Student: A tyrosine on one of the target's strands faces several side chains of this nanobody. The target is a 3-N-acetylglucosaminyltransferase family protein from Striga.

Target sequence: MARGKITLLPLSTLIILLLTSHTQGDERACAPTITQRLTGYAIMGNPQWEVTIWMGCHCDIYNLVVSCAFFGSTDPKTNPGIIQKYVENLCLINQGYPLYGYMAYKFTYAWHRVEMTPDLFELNCTNY

Starting nanobody: EVQLVESGGGLVQAGGSLRLSCVASGITSNHFLIAWYRQPPGNERDWVATILSSGSRYADSVKGRFTVSRDNAKNTLYLQMNSLEPEDTATYYCWDVRRNIWGQGTLVTVSS

Here is the predicted structure of the unmutated complex.
């Protein structure tokens, strides 16, 4: 029993777990990155910002919620399908639909700069 | 096609506890964002709590007293409410933000 059971789960199983753990650790480190830049345009007196949300891995993000204290926009291209106030100081991105890995998701808004950081989300890394 | 049904409300003394349930039916995916809200008598609906796999968030008025949890196998959200105060008296709702769908609500009354 002990010889047979332990022999079936020896060093190779440990190596696989370590490799898998390292890979999953990289996937857990695949938190979305949010950056913003001024476009150089203004809309109704408010500077326009381009937001880029990016994942440097193959995981998809579902139900992405970002901090967005006092978010607003005078940019007519900004709409609830892209970003909408959800609850106090939190905004829902893309109506919770997936943002796909290795693809940039971009949108604009026109307001004072709103600090946006990822707050709540779900990752799905089973597509690969 | 998605329906939300809350349950577990009732009358409780101040300092007591209740556990609410929100069952989501008609779901074809686990990618729903469902949050707890409450509507005190004569007031607007206020956010209470949200949970996703990455964590949970709470309104300041309930932090430390309420705990939200989720059972994905049953498509059910729970709200454990401890140290209840009369100000917690409200109808409690689940909200599916993507579909803008509310449940029917469950009444919680906290007596002094």
């Amino acid at each position: 029993m002990a010889r047979g059971k332990i022999t079936l789960l020896p060093l190779s199983t440990l190596i696989i777990l370590l490799l898998t753990s390292h890979t999953q650790g990289d996937e857990r480190a695949c938190a979305p990155t949010i950056t913003q830049r001024l476009t150089g345009y203004a809309i109704m007196g408010n500077p326009q910002w381009e937001v880029t949300i990016w994942m440097g891995c193959h995981c998809d993000i579902y139900n992405l919620v970002v901090s967005c204290a006092f978010f607003g926009s005078t940019d007519p291209k900004t709409n609830p399908g892209i970003i909408q106030k959800y609850v106090e100081n939190l905004c829902l991105i893309n109506q919770g639909y997936p943002l796909y890995g290795y693809m940039a998701y971009k949108f604009t808004y026109a307001w004072h700069r709103v600090e946006m950081t990822p707050d709540l989300f779900e990752l799905n890394c089973t597509n690969y | 096609e998605v329906q939300l049904v809350e349950s577990g409300g009732g009358l409780v003394q101040a300092g007591g506890s209740l556990r609410l349930s929100c069952v989501a039916s008609g779901i074809t995916s686990n990618h729903f964002l469902i949050a707890w809200y409450r509507q005190p008598p004569g007031n607007e609906r206020d956010w209470v709590a949200t949970i996703l796999s990455s964590g949970s968030r709470y309104a300041d008025s309930v932090k430390g007293r309420f705990t939200v949890s989720r059972d994905n196998a049953k498509n059910t959200l729970y709200l454990q409410m401890n140290s209840l105060e009369p100000e917690d008296t409200a109808t409690y709702y689940c909200w599916d933000v993507r579909r803008n769908i509310w449940g029917q609500g469950t009444l919680v009354t906290v007596s002094s």

Tutor: That is target Tyr86, numbering sequentially along each chain rather than by an antibody scheme. All structures and binding effects here are computed, not measured, and may be mistaken. Mutations are always in the binder, and each round is compared with the incumbent, the best design so far.

Student: We begin in CDR2 with Leu52 to Met and Ser53 to Gln. Leu52 packs against target Asn63, Leu120, Phe121 and Glu122, while Ser53 grazes the last two. Would this count as affinity maturation?

Tutor: Yes, predicted affinity matures, and both mutations are kept. Met52 has the same partners. Gln53 packs against target Glu122 and Leu123 and forms backbone-mediated hydrogen bonds with them. A firmer hold on that strand may explain the gain, though neither mutation is isolated.

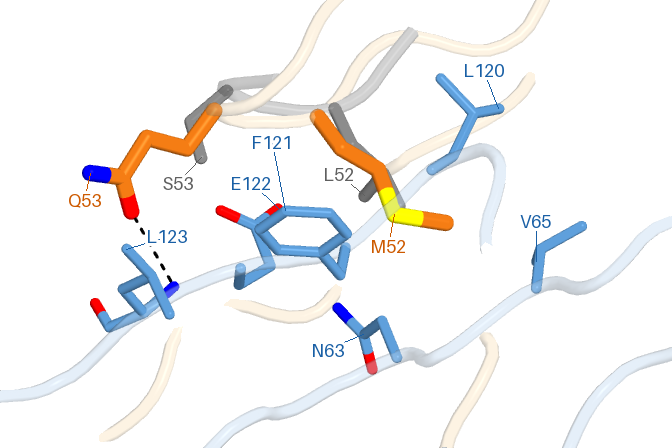
Leu52 to Met and Ser53 to Gln near target Asn63 and Leu120 through Leu123, with old side chains gray, new ones orange and target residues blue. These views use one predicted model apiece and draw its polar contacts as dashes; the text follows the consensus of the predictions, so the two can differ.

Student: In CDR3, Val97 touches target Leu92. Will Val97 to Tyr let the binder engage more strongly?

Tutor: Yes, more strongly in the prediction, so it joins the incumbent. The ring packs against target Tyr86 and Leu92, and the residue hydrogen-bonds to Gln84. Tyrosine probably suits a greasy patch with a polar rim.

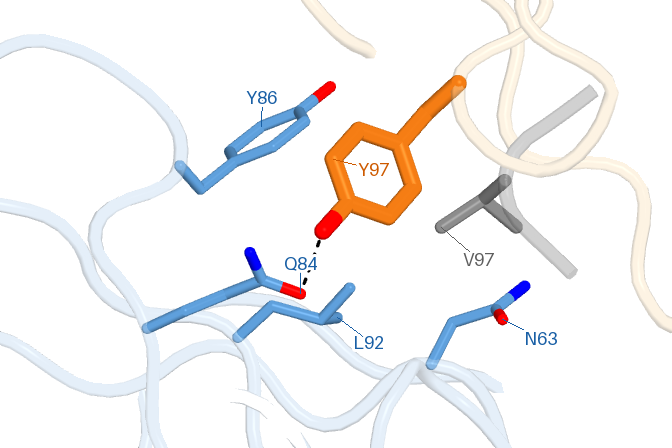
Val97 to Tyr beside target Gln84, Tyr86 and Leu92.

Student: Would you expect Gln53 to Asn with Ser54 to Gly to help? Gln53 holds target Glu122 and Leu123, and Ser54 hydrogen-bonds to Phe121's backbone.

Tutor: No, they should hinder engagement severely, and no reliable complex emerges. A shorter amide and a flexible glycine may loosen the pairing with the target strand.

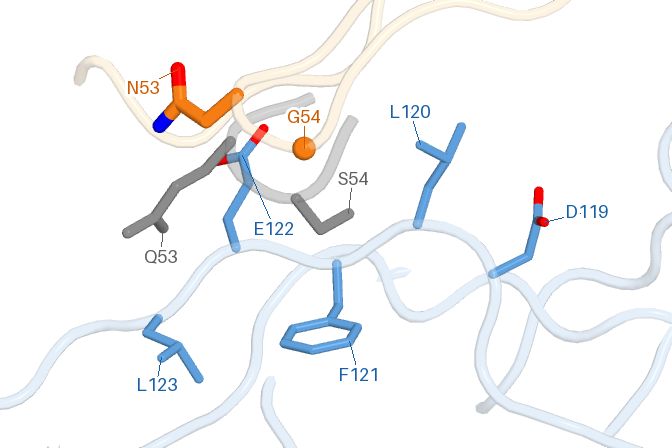
Gln53 to Asn and Ser54 to Gly along target Asp119 through Leu123.

Student: Classify the effect of His31 to Trp with Met52 to Asn. His31, in CDR1, rests on target Tyr62, and Met52 lies against Asn63 and Leu120 through Glu122.

Tutor: Predicted binding is greatly decreased, with no dependable pose. Polar asparagine may suit that partly hydrophobic surface poorly, or tryptophan may be too bulky.

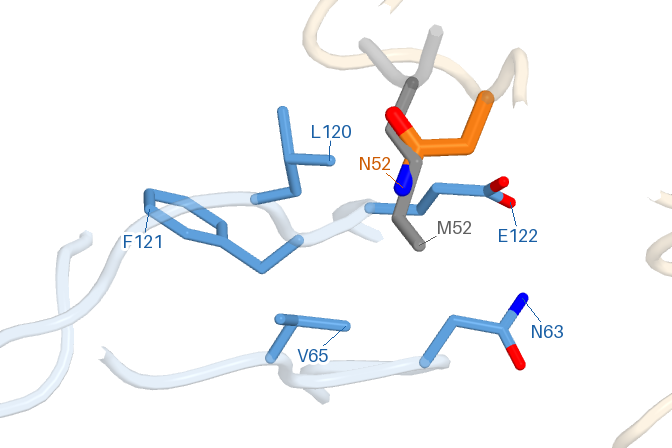
Met52 to Asn near target Asn63, Leu120, Phe121 and Glu122.

Student: Assume Ser54 to Thr alone, where serine packs and hydrogen-bonds against target Phe121. Is binding predicted to drop?

Tutor: No, it is predicted to stay level, so the incumbent stands. Threonine keeps the packing and some hydrogen bonding but loses the backbone-to-backbone bond. Its extra methyl seems merely tolerated.

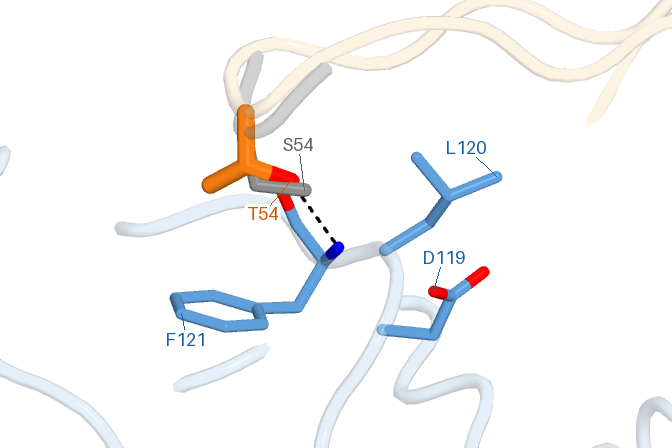
Ser54 to Thr beside target Asp119, Leu120 and Phe121.

Student: Would His31 to Tyr, Ala35 to Val and Tyr97 to Trp mature affinity? His31 touches target Tyr62, Ala35 skims Tyr86, and Tyr97 contacts Gln84, Tyr86 and Leu92.

Tutor: No, predicted affinity erodes. Tyr31 adds target Pro98 and Val35 packs against Tyr86, but Trp97 lacks the hydrogen bond to Gln84. That loss may outweigh the added packing.

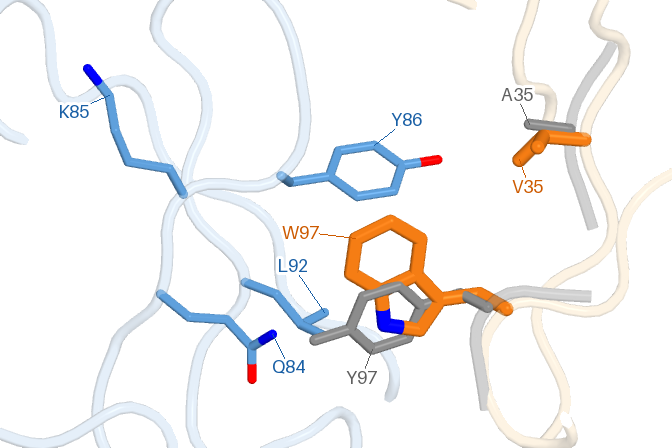
Tyr97 to Trp and Ala35 to Val around target Gln84, Tyr86 and Leu92.

Student: Gly55 brushes target Leu120, while Arg57 packs there and forms a salt bridge with Asp119. Will Gly55 to Ser and Arg57 to Ser strengthen engagement?

Tutor: No, the modelled engagement is far weaker, and the binder's placement becomes uncertain. Serine cannot supply arginine's charge or reach, and the loop may also need glycine's flexibility.

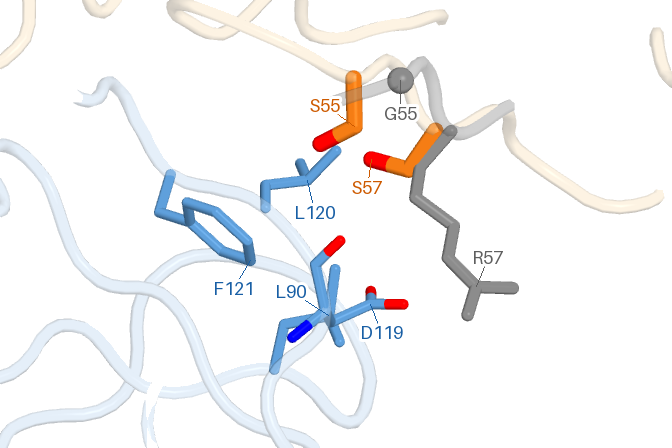
Arg57 to Ser and Gly55 to Ser, laid onto the earlier pose near target Asp119 and Leu120.

Student: Would you expect Phe32 to Asn and Thr50 to Gly to help? Phe32 hardly reaches target Asn63, while Thr50 hydrogen-bonds to Tyr86 and packs against it and Leu120.

Tutor: No, they should hinder it greatly. Asn32's backbone bonds to target Asn63, but Gly50 has no lasting contact. Removing threonine probably leaves a gap beside Tyr86, though replacing Phe32 could also unsettle CDR1.

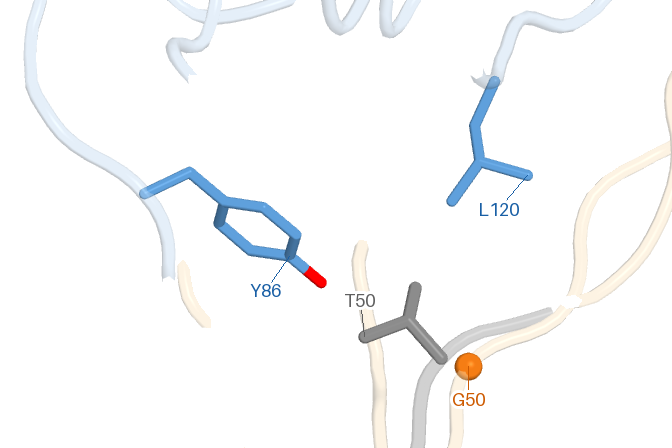
Thr50 to Gly beside target Tyr86 and Leu120.

Student: Classify His31 to Tyr with Ser54 to Thr. The old residues contact target Tyr62 and Phe121, respectively.

Tutor: Predicted binding is increased, and this becomes the incumbent. Tyr31 spans target Tyr62 and Pro98, binder Asn30 gains a backbone hydrogen bond to Tyr62, and Thr54 stays on Phe121. Since Thr54 alone is neutral, the larger ring is the likelier contributor in this setting.

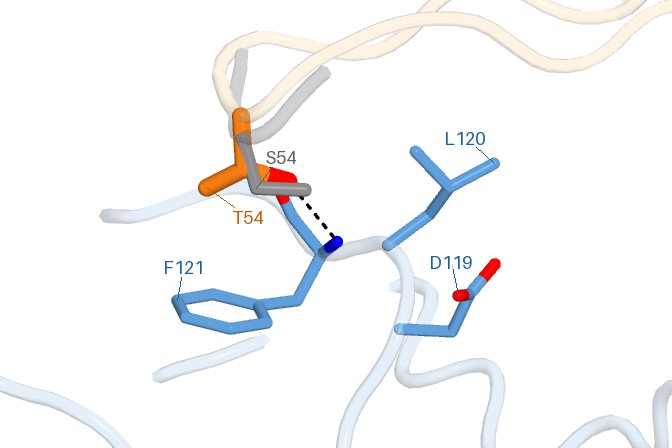
Ser54 to Thr against target Asp119, Leu120 and Phe121.

Student: Assume Thr54 to Phe and Arg98 to Asp. Thr54 holds target Phe121, and Arg98 packs against the target's own Tyr97. Is binding predicted to drop?

Tutor: Yes, it is predicted to drop steeply, leaving no convincing pose. A ring may crowd the strand, and aspartate both shortens position 98 and reverses its charge.

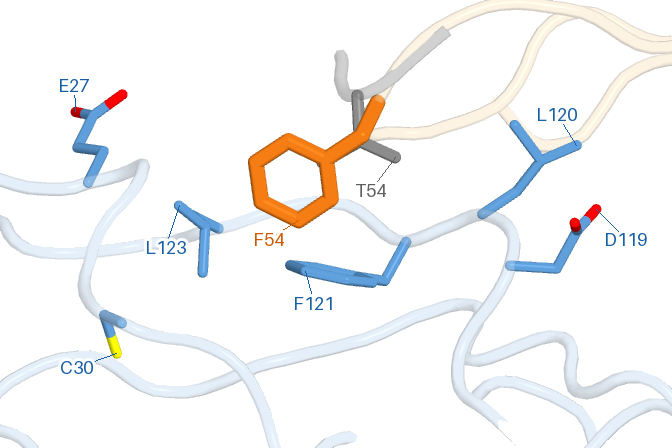
Thr54 to Phe, laid onto the earlier pose near target Glu27, Phe121 and Leu123.

Student: Would Tyr31 to Leu, Ala35 to Ser and Gly55 to Ser mature affinity? Tyr31 covers target Tyr62 and Pro98, while the others lightly touch Tyr86 and Leu120, respectively.

Tutor: No, predicted affinity erodes sharply, and the docking is unreliable. Losing the ring may matter. Ser55 also appears in an earlier collapse, which makes it a suspect without proving anything.

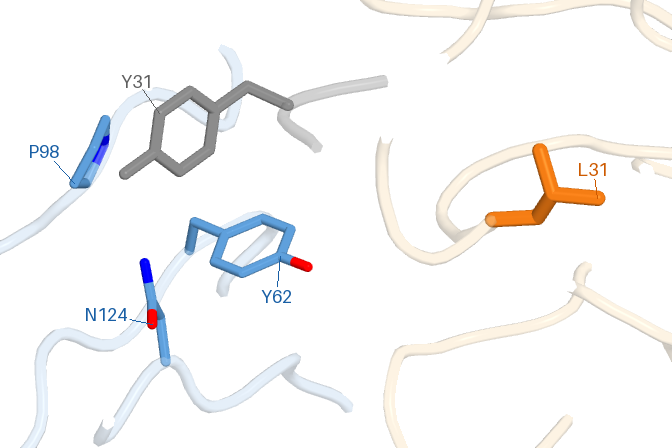
Tyr31 to Leu, laid onto the earlier pose near target Tyr62, Pro98 and Asn124.

Student: Will Thr50 to Ser, Gln53 to Glu and Arg98 to His strengthen engagement? The old residues contact target Tyr86, the Glu122 and Leu123 pair, and target Tyr97, respectively.

Tutor: No, engagement is predicted to weaken. Ser50 keeps the hydrogen bond to target Tyr86 but not the packing, and Glu53 puts negative charge near Glu122. Those costs plausibly exceed the value of His98's hydrogen bonds to Asn63 and Gln95's backbone.

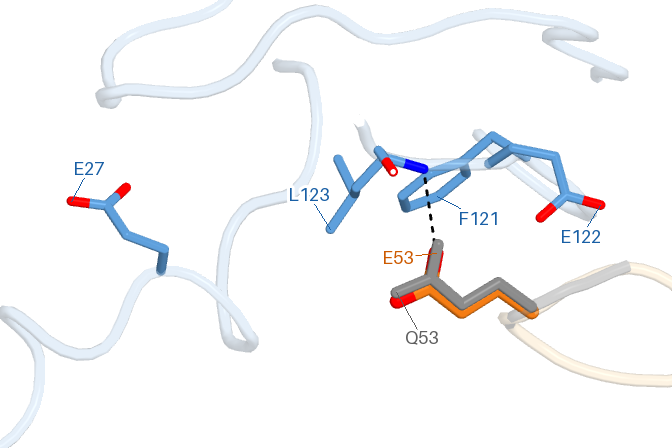
Gln53 to Glu near target Glu27, Glu122 and Leu123.

Student: Would you expect Met52 to Tyr, Gln53 to Met and Thr54 to Trp to help? Together the old residues line target Leu120 through Leu123 and touch Asn63.

Tutor: No, they should hinder it badly, with no trustworthy arrangement. Large rings may keep the loop too far from the target's backbone for hydrogen bonding.

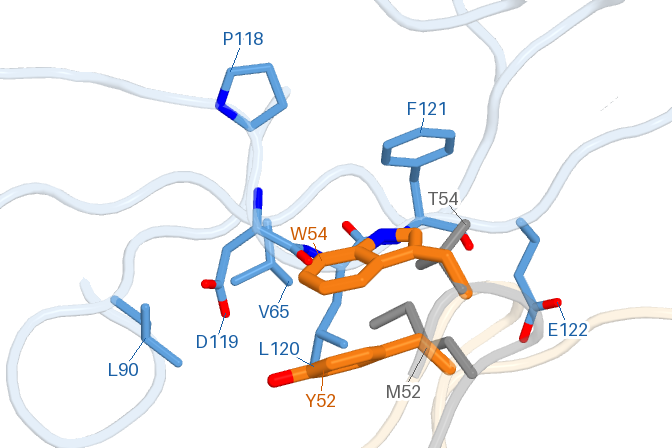
Met52 to Tyr and Thr54 to Trp, laid onto the earlier pose along target Pro118 through Glu122.

Student: Classify Asn30 to Lys with Leu33 to Phe. Asn30's backbone bonds to target Tyr62, and Leu33 packs against Tyr86 and Leu92.

Tutor: Predicted binding is essentially unchanged, so neither is kept. Phe33 extends its packing to target Asn63, while Lys30 loses the Tyr62 bond and only grazes Asn124 and Thr126. Gain and loss may cancel.

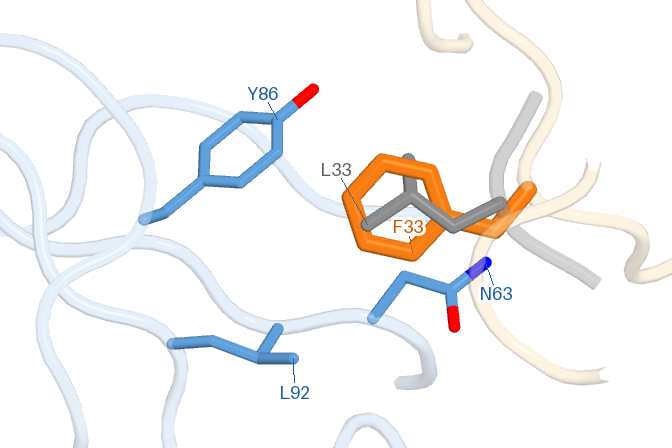
Leu33 to Phe among target Asn63, Tyr86 and Leu92.

Student: Assume Leu33 to Ile and Tyr97 to Phe. Both old residues pack against target Tyr86 and Leu92, and Tyr97 bonds to Gln84. Is binding predicted to drop?

Tutor: Yes, it is predicted to drop a long way. Ile33 trades target Leu92 for Asn63. Phe97 keeps its packing but, like tryptophan, misses Gln84. This suggests the hydroxyl matters, although Ile33 may share the blame.

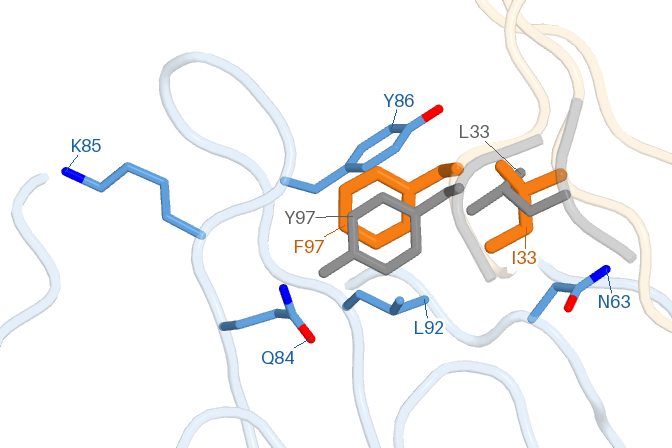
Tyr97 to Phe and Leu33 to Ile around target Asn63, Gln84, Tyr86 and Leu92.

Student: Would Leu33 to Phe, Thr54 to Ile and Arg98 to Lys mature affinity? The old residues touch target Tyr86 and Leu92, Phe121, and target Tyr97, respectively.

Tutor: Yes, predicted affinity matures, and all three are kept. Phe33 adds target Asn63 and Val65, Ile54 pairs backbone to backbone with Phe121, and Lys98 hydrogen-bonds to Asn63. Binder Tyr31 shifts toward Glu122 and Asn124. Fuller packing may be responsible, but the credit cannot be divided.

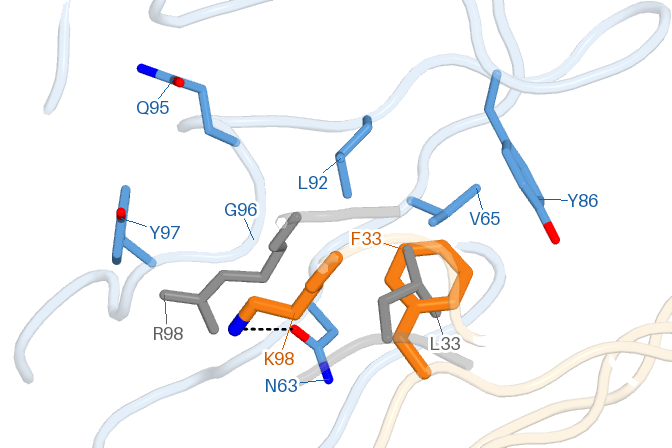
Leu33 to Phe and Arg98 to Lys near target Asn63, Val65, Tyr86 and Leu92.

Student: Will Tyr31 to His and Arg57 to Lys strengthen engagement? Tyr31 now contacts target Glu122 and hydrogen-bonds to Asn124, while Arg57 bridges to Asp119 and packs against Leu90 and Leu120.

Tutor: No, modelled engagement is about as strong, and the incumbent stays. His31 returns to target Tyr62, so tyrosine's advantage seems to depend on context. Lys57 preserves arginine's contacts, suggesting that either long, positive side chain serves.

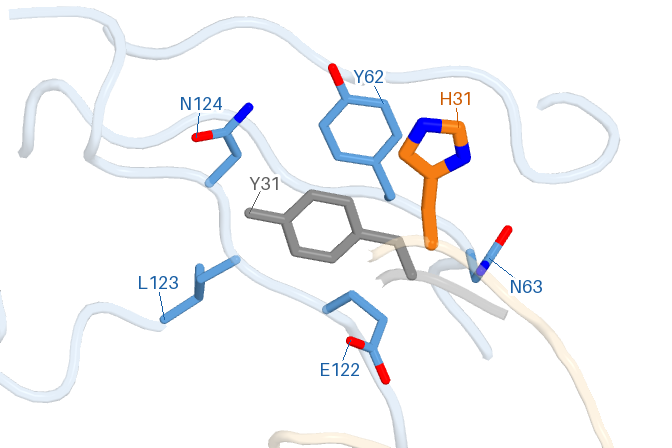
Tyr31 to His near target Tyr62, Glu122 and Asn124.

Student: Would you expect Phe33 to Val and Gln53 to Phe to help? Phe33 lies against target Asn63, Val65, Tyr86 and Leu92, and Gln53 against Glu122 and Leu123.

Tutor: No, they should hinder it severely, and no credible pose remains. Valine may underfill the patch, while phenylalanine may fit poorly beside the acidic Glu122.

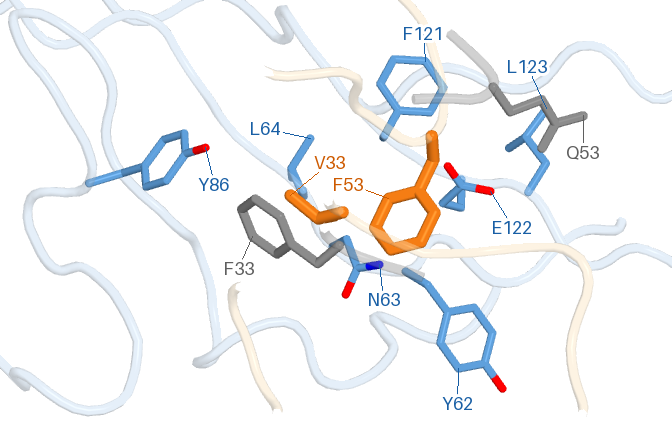
Gln53 to Phe and Phe33 to Val, laid onto the earlier pose near target Asn63, Tyr86, Glu122 and Leu123.

Student: Which design comes out best overall?

Tutor: The incumbent from round sixteen, carrying Tyr31, Phe33, Met52, Gln53, Ile54, Tyr97 and Lys98. It is predicted to bind far better than the start, with a confidently modelled interface.

Final sequence: EVQLVESGGGLVQAGGSLRLSCVASGITSNYFFIAWYRQPPGNERDWVATIMQIGSRYADSVKGRFTVSRDNAKNTLYLQMNSLEPEDTATYYCWDYKRNIWGQGTLVTVSS

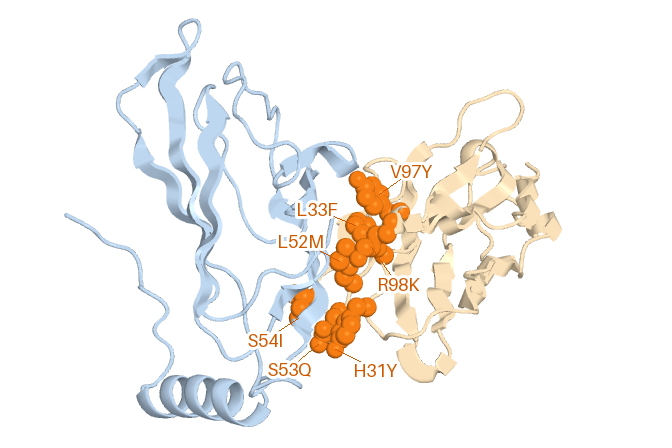
The whole final complex, with the target pale blue, the binder pale orange and side chains differing from the start as orange spheres.

Student: So what does this target want from a binder?

Tutor: The predictions favor covering two regions. Around target Tyr86 and Leu92, they favor a substantial hydrophobic side chain at binder position 33, threonine at 50 for packing and hydrogen bonding, and tyrosine at 97 to reach Gln84. Along target Asp119 through Leu123, they favor methionine at 52, glutamine at 53, and serine, threonine or isoleucine at 54, with the backbones close enough to bond. Binder position 57 should stay long and positive for Asp119, and framework Arg70 pairs with Glu122. At the edges, tyrosine or histidine suits 31, and lysine or arginine suits 98.

They disfavor large rings at 52 through 54, acidic residues at 53 or 98, shrinking 33 or 50, and replacing Gly55 with serine. Those warnings come from combined mutations, so each is less certain than the single-mutation gain from binder Tyr97.